# Substitutions in a minibinder for ribosome hibernation promoting factor

An arginine projects from a helix of Pelagicoccus ribosome hibernation promoting factor, amid other basic and nonpolar side chains. This is the target site for a 75-residue helical minibinder. All structures here are computed, and each verdict on binding is a prediction from the modeled interface, not a measurement.

Target sequence: MNRIIISCNHFEITDSIKSFVHMKFRRLFHHYEDMIRIRVELTLDSGKASEKRFQARALIELRGPDIVANAESENAYAALDAIFDKAERQLRHRVRLARHKRERVIHRLRRSARMPRAFRQLLPA

Starting binder: SDLSPAEFGELMVELLSLYAERAKLAPDGKKNKKTFDKLIAAVKKHPETYKAAMDYLKSVGKLTAYQEEVYRRLQ

Here is the predicted structure of the unmutated complex.
């Protein structure tokens, strides 16, 4: 079940922004079944320079550590694109690190005399 | 030098947890689930391995979701 929660501060959310966020961020669920929820916050700060008027934050809640992405831009869609790209990159990196960690764990276990022989046959080389 | 019982337990739980996670990932989810089930069965058949894994799990204050699944499957 898709759980994407959107909030806007200091401006009213439009249907266009809702659709964009849902269409874009739902793609992240394709990489992870264990994703609990995605929270997207978009803030208009008219006190800042034009290229920083929109501040976007994504919080991706996983069963492991959360992923947070932030970006600023002159328009809402550019800020949303930027946090999506950052979040996707962090997710891909997380998967790569987990793979390397597993390889290290298997390596250490294979070298141990405590490791029963039956386990060696079950593990990849 | 070889692993202590505590280090071995931690690594065994980490391995089991990683396979529990991989069982839910495409494209090899079914293959990894089969391996996970076999690893669980193997741990249950080896008393020293079982004790090491369970001792580690009982020492953890808050289990991750995958550690909880490993704990459930070993009981």
């Amino acid at each position: 079940m898709n759980r994407i929660i959107i909030s806007c501060n200091h401006f009213e959310i439009t249907d266009s922004i809702k659709s964009f966020v849902h269409m874009k961020f739902r793609r992240l669920f394709h990489h992870y079944e264990d994703m609990i929820r995605i929270r997207v916050e978009l803030t208009l700060d008219s006190g800042k320079a034009s290229e920083k008027r929109f501040q976007a934050r994504a919080l991706i809640e996983l069963r492991g550590p959360d992923i947070v992405a932030n970006a600023e831009s002159e328009n809402a869609y550019a800020a949303l694109d930027a946090i999506f790209d950052k979040a996707e990159r962090q997710l891909r990196h997380r998967v790569r690190l987990a793979r390397h960690k597993r390889e290290r764990v298997i390596h250490r276990l294979r070298r141990s005399a405590r490791m029963p022989r039956a386990f060696r046959q079950l593990l990849p080389a | 030098s070889d692993l202590s019982p505590a280090e071995f337990g931690e690594l065994m739980v980490e391995l089991l947890s990683l396979y529990a996670e991989r069982a839910k990932l495409a494209p090899d989810g079914k293959k990894n689930k089969k391996t996970f089930d076999k690893l669980i069965a193997a741990v249950k058949k080896h008393p020293e391995t079982y004790k090491a894994a369970m001792d580690y799990l009982k020492s953890v204050g808050k289990l991750t979701a995958y550690q909880e699944e490993v704990y459930r499957r070993l009981q």

Each mutant is made from and compared with the parent, the best design so far. Substitutions are always in the binder.

## Leucine 15 to histidine

Q: What does histidine do at this first-helix position?

A: Predicted affinity decreases, and the parent stays. Leu15 lies against the target's Val105, Ile106, Leu109 and Leu123, while the mutant has no reliable pose. A polar ring probably suits this oily patch poorly.

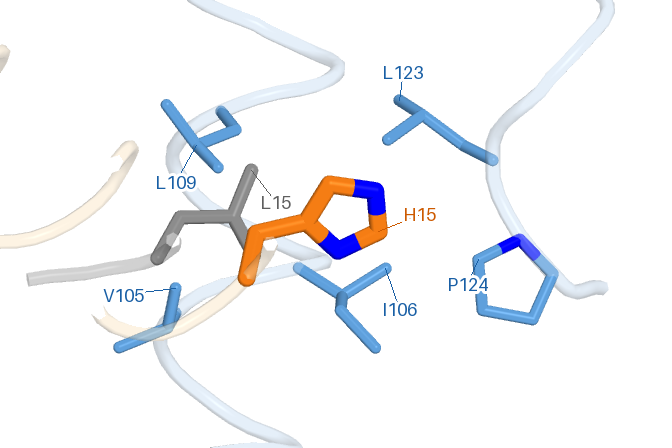
Leucine 15 to histidine near Val105, Ile106 and Leu109, with the old side chain gray, the new orange and target residues blue. In every panel, a dashed line is a polar contact in that particular model; the discussion ignores those that don't recur across predictions.

## Arginine 22 to glutamate

Q: What follows a charge reversal farther along that helix?

A: Predicted affinity increases greatly, and this mutant becomes the parent. Arg22 sits close to the target's like-charged Arg102. Glu22 forms a salt bridge with it and also rests against Ala98 and Arg99. Relieved repulsion probably outweighs the loss of binder Glu14's bridge to target Lys101.

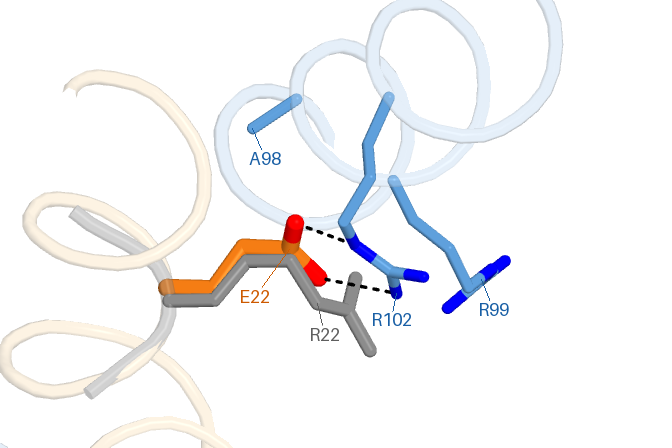
Arginine 22 to glutamate beside target Ala98, Arg99 and Arg102.

## Alanine 52 to methionine

Q: Does a longer side chain in the third helix matter?

A: Predicted affinity is about unchanged, so the parent stays. Ala52 makes no lasting target contact, and methionine only grazes the target's Arg114.

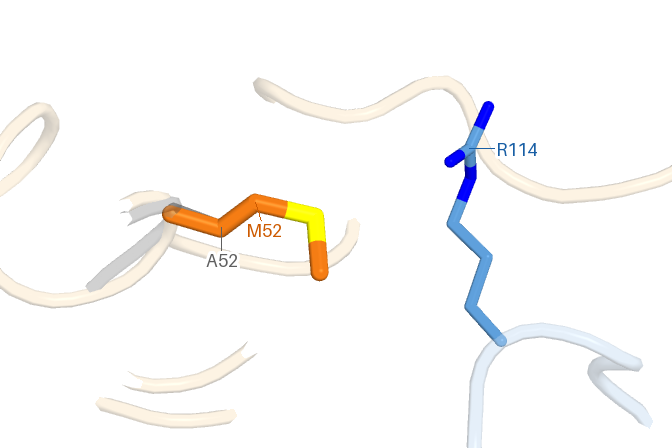
Alanine 52 to methionine near target Arg114.

## Asparagine 32 to histidine

Q: How does this second-helix substitution fare?

A: The predicted effect is neutral, and asparagine remains. Either side chain merely brushes the target's Arg102.

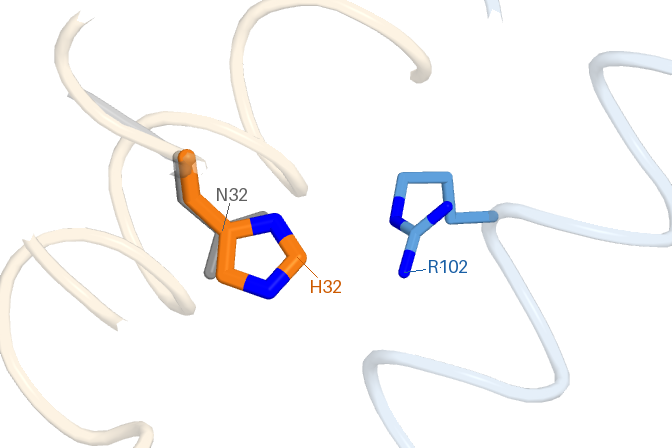
Asparagine 32 to histidine near target Arg102.

## Proline 5 to aspartate, glutamate 22 to arginine, histidine 46 to methionine

Q: What happens with two first-helix substitutions and one in a loop?

A: The calculation strongly disfavors the mutant, which is dropped. Asp5 turns contact with target Arg114 into a salt bridge, and Met46 keeps histidine's partners, Pro116 and Phe119. But the pose shifts: Arg22 leaves target Arg102 for Pro124, and binder Leu15 loses Arg102, Val105 and Ile106. The restored positive charge is a plausible cause, though not isolated here.

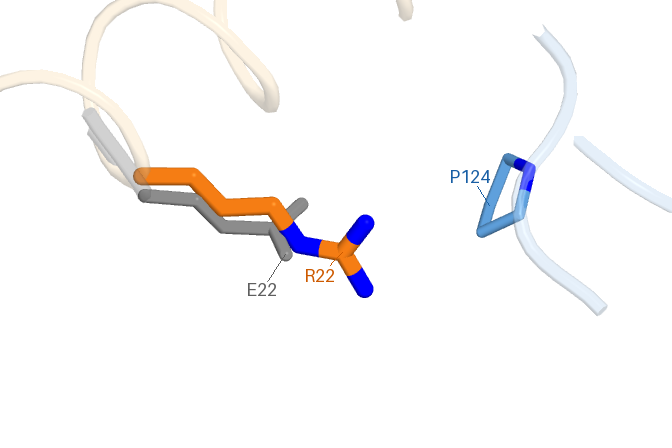
Glutamate 22 to arginine with target Pro124.

## Leucine 25 to lysine

Q: What does lysine do at the first helix's end?

A: Predicted affinity is lower, so leucine stays. Leu25 nestles against the target's Asp34, Leu62 and Arg94, whereas lysine only skims Glu33 and Asp34. Binder residues 15, 18 and 22 also lose contacts. The nearby acids apparently cannot compensate for lost packing.

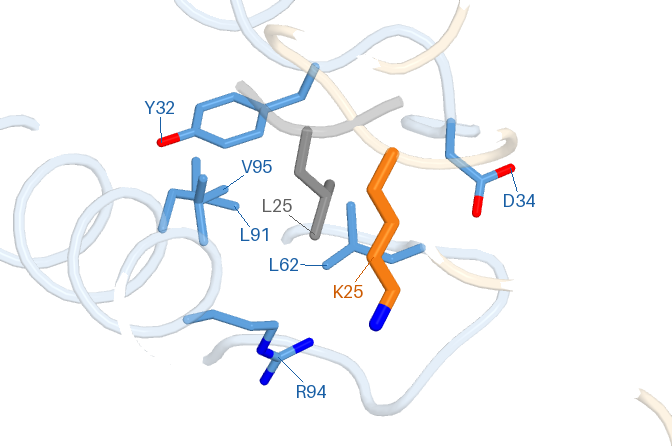
Leucine 25 to lysine near target Asp34, Leu62 and Arg94.

## Leucine 15 to isoleucine

Q: How does leucine's isomer compare?

A: The mutant is less likely to bind, by the model, and is discarded. Isoleucine keeps the target's Arg102, Val105, Ile106 and Leu109 but misses Leu123. Branching next to the backbone may fit this helical position less well.

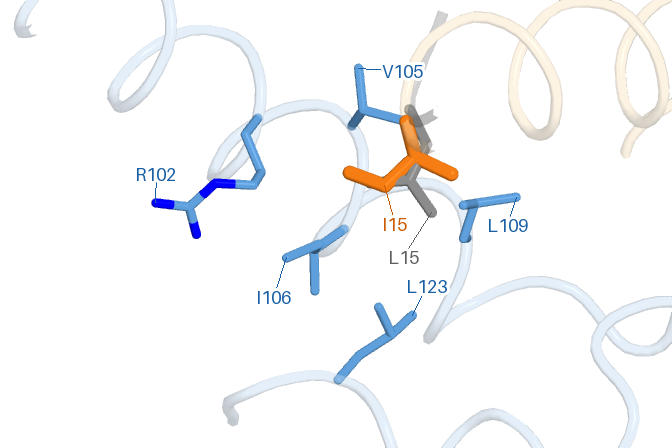
Leucine 15 to isoleucine among target Val105, Ile106, Leu109 and Leu123.

## Methionine 12 to tyrosine, leucine 39 to tryptophan, alanine 65 to glutamate

Q: What comes of changing three helices together?

A: Predicted affinity falls sharply, and the parent stands. In the parent, Met12 contacts target Leu109 and Phe119, Leu39 contacts Leu122 and Leu123, and Ala65 contacts Arg63. The mutant cannot be placed reliably. Crowding is possible, but no single substitution can be blamed.

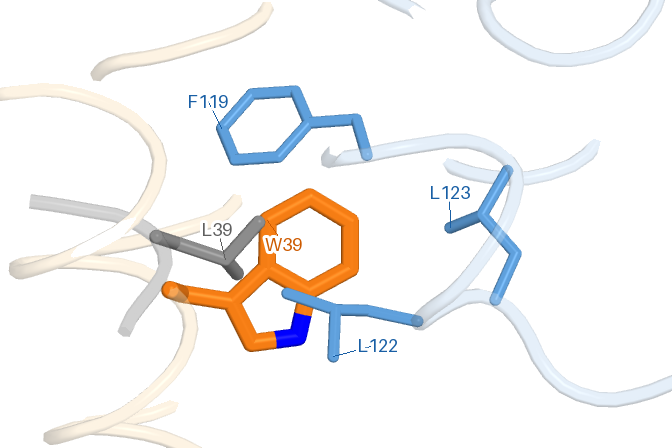
Leucine 39 to tryptophan near target Phe119, Leu122 and Leu123.

## Methionine 12 to tryptophan

Q: What does a large ring do here on its own?

A: Predicted affinity holds about level, and methionine stays. Tryptophan retains the target's Leu109 and Phe119 and adds Met115. There seems to be room for bulk, without a clear reward.

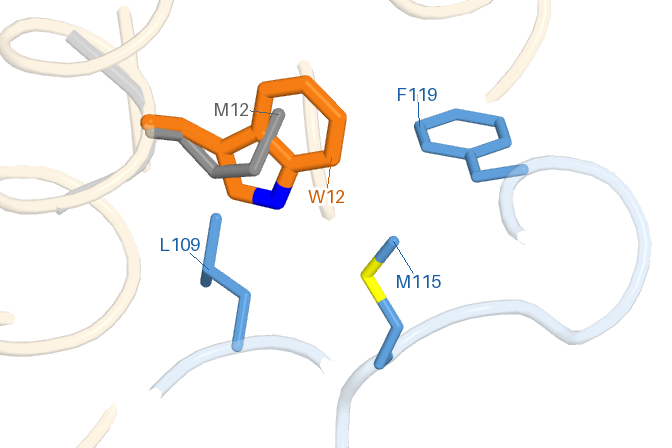
Methionine 12 to tryptophan beside target Leu109, Met115 and Phe119.

## Aspartate 2 to glutamate

Q: Does lengthening this acid near the N-terminus matter?

A: The calculation has no clear preference, so aspartate remains. Both acids hydrogen-bond to the target's Ser112 and the backbone of Ala113, which probably explains the tie.

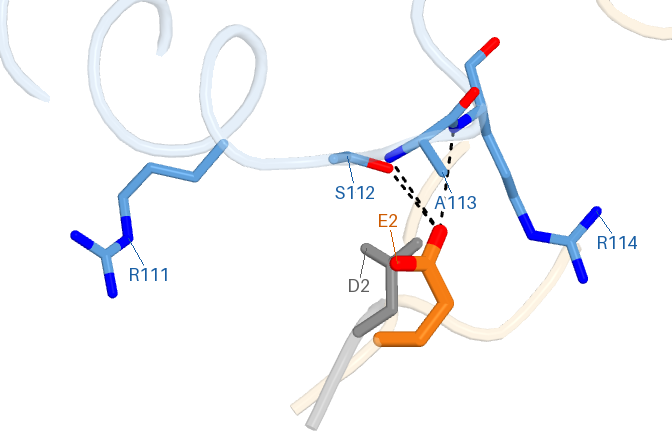
Aspartate 2 to glutamate beside target Ser112 and Ala113.

## Glutamate 14 to threonine, tyrosine 19 to phenylalanine, glutamate 22 to leucine

Q: How do these three first-helix substitutions fare together?

A: Predicted affinity is higher, and all three enter the new parent. Leu22 gives up the salt bridge but keeps target Ala98, Arg99 and Arg102 and adds Val95. Phe19 adds Pro124 to tyrosine's partners, Arg102 and Leu123. Thr14 only grazes Lys101 and Val105, where glutamate rested on Val105.

Binder Asn32 gains a hydrogen bond to Arg102, while binder Leu15 loses Arg102 and Leu123. Nonpolar packing, including along the arginine stems, may explain the gain, but credit cannot be divided.

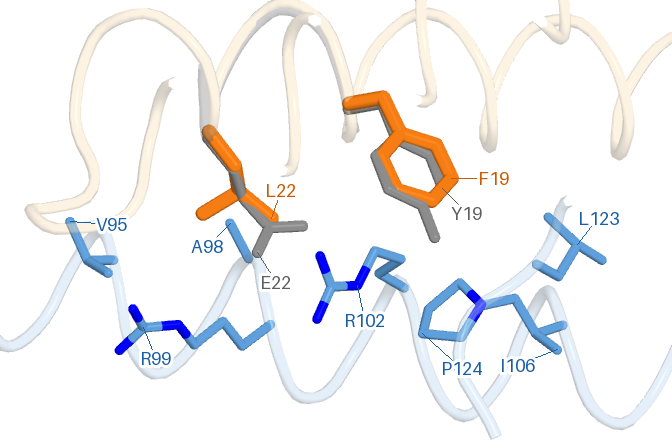
Glutamate 22 to leucine and tyrosine 19 to phenylalanine near target Val95, Arg102 and Pro124.

## Leucine 3 to asparagine, proline 27 to arginine, aspartate 28 to alanine

Q: What follows these three loop substitutions?

A: The predicted effect is strongly negative, and none is kept. In the parent, Leu3 rests on target Ser112 and hydrogen-bonds through backbone to Arg114, Pro27 brushes Arg99, and Asp28 forms a salt bridge with Arg99. The mutant has no dependable pose. Removing an acid and adding a base near Arg99 may contribute.

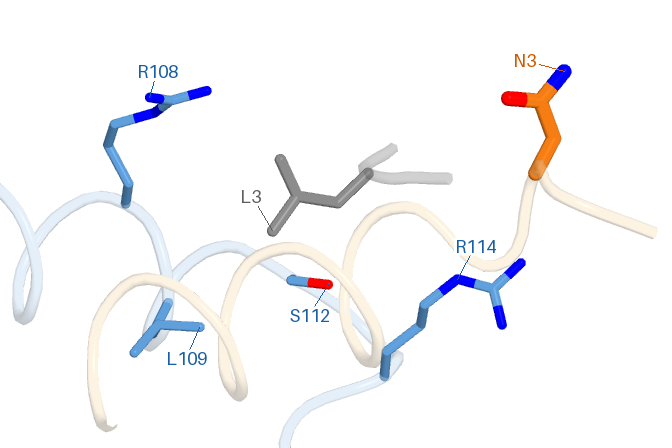
Leucine 3 to asparagine near target Ser112 and Arg114.

## Leucine 11 to proline

Q: What does proline do within the first helix?

A: Predicted affinity decreases steeply, so leucine stays. Leu11 contacts the target's Val105, Arg108 and Leu109, whereas the mutant finds no credible placement. Proline lacks a backbone amide hydrogen and probably distorts the helix while removing that packing.

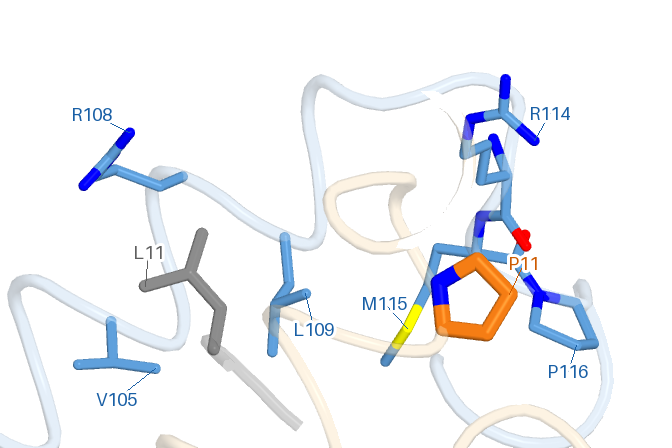
Leucine 11 to proline near target Val105, Arg108 and Leu109.

## Phenylalanine 8 to tyrosine, leucine 15 to aspartate, tyrosine 66 to leucine

Q: How does this set, in the first and fourth helices, compare?

A: The mutant is far less likely to bind, by the model, and is dropped. In the parent, Phe8 meets target Leu109, Arg114 and Met115, Leu15 meets Val105, Ile106 and Leu109, and Tyr66 hydrogen-bonds to Asp34. No trustworthy pose remains. Burying Asp15's charge is a likely problem, though the other substitutions may share responsibility.

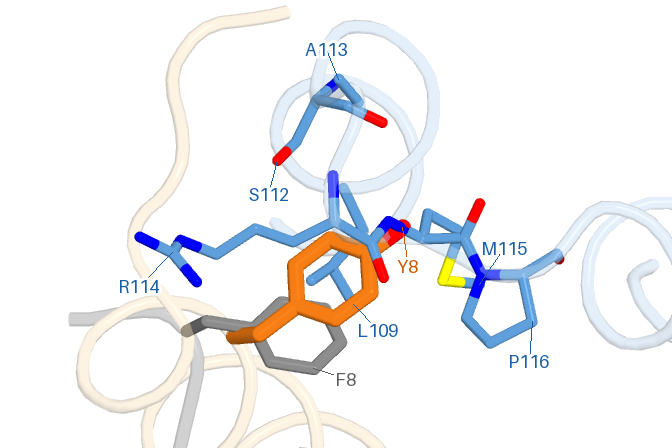
Phenylalanine 8 to tyrosine near target Leu109, Arg114 and Met115.

## Alanine 26 to valine

Q: What does valine do just past the first helix?

A: Predicted affinity is essentially the same, and alanine remains. Ala26 lightly touches the target's His31, Val95 and Arg99. Val26 leans on His31, with a hydrogen bond between their backbones, but binder Leu25 loses target Arg94, perhaps offsetting this.

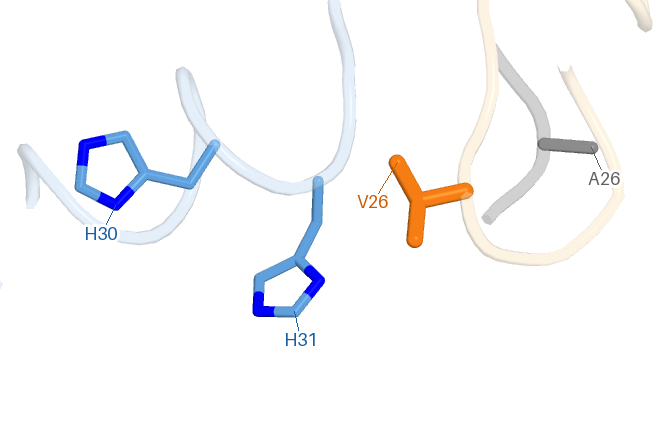
Alanine 26 to valine near target His30 and His31.

## Leucine 18 to asparagine

Q: How does a small amide fare midway along the first helix?

A: Predicted affinity is much lower, and the parent stands. Leu18 lies against the target's Ala98, Lys101 and Arg102, while the mutant's placement is uncertain. Asparagine probably covers their nonpolar parts poorly, and it favors helices less.

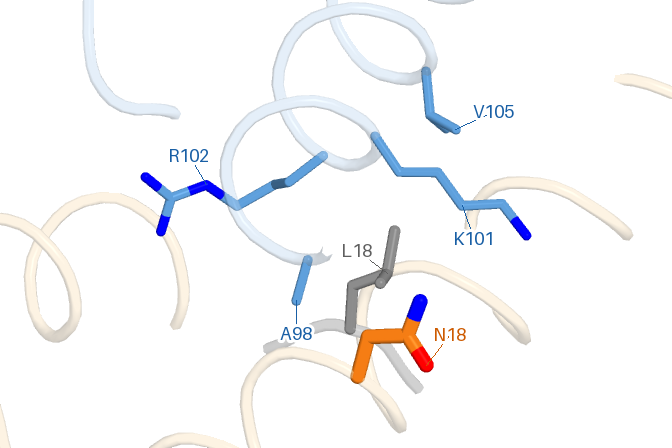
Leucine 18 to asparagine near target Ala98, Lys101 and Arg102.

## What the target wants from a binder

The best design carries Thr14, Phe19 and Leu22. Its predicted affinity is far above the start's, and its interface is modeled with confidence.

Final binder: SDLSPAEFGELMVTLLSLFAELAKLAPDGKKNKKTFDKLIAAVKKHPETYKAAMDYLKSVGKLTAYQEEVYRRLQ

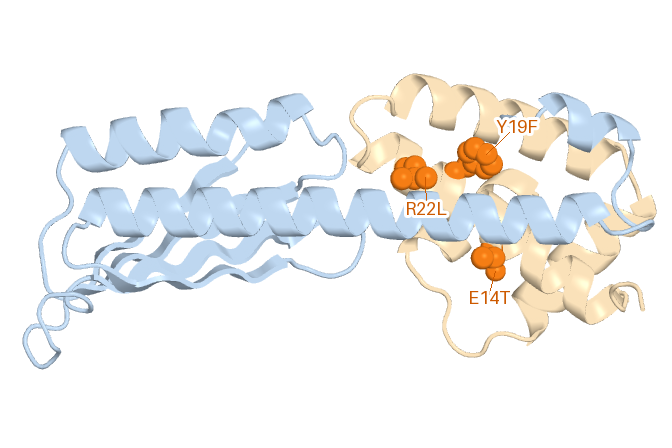
The final complex, target pale blue and binder pale orange, with side chains that differ from the start as orange spheres.

The predictions favor a nonpolar stripe along the binder's first helix. Leu11 and Leu15, joined by Phe8 and Met12, cover the target surface around Val105 and Leu109. Leu18, Phe19 and Leu22 surround target Arg102, and Leu25 reaches Asp34 and Arg94. Position 15 prefers leucine even to isoleucine, while position 12 accepts tryptophan. At position 22, glutamate is strongly favored over arginine, and leucine is favored further in combination with Thr14 and Phe19.

Binder Leu39, Ala42, Val43 and His46 add packing around target Phe119 and Leu122. Polar links run from binder Asp2 to Ser112, Asp28 to Arg99, Asn32 to Arg102 and Tyr66 to Asp34, though their individual worth is not established.

The calculations argue against positive charge at binder position 22, polar replacements for leucines 15, 18 and 25, and proline at 11. The substitutions tried at 2, 26, 32 and 52 bring no clear predicted benefit.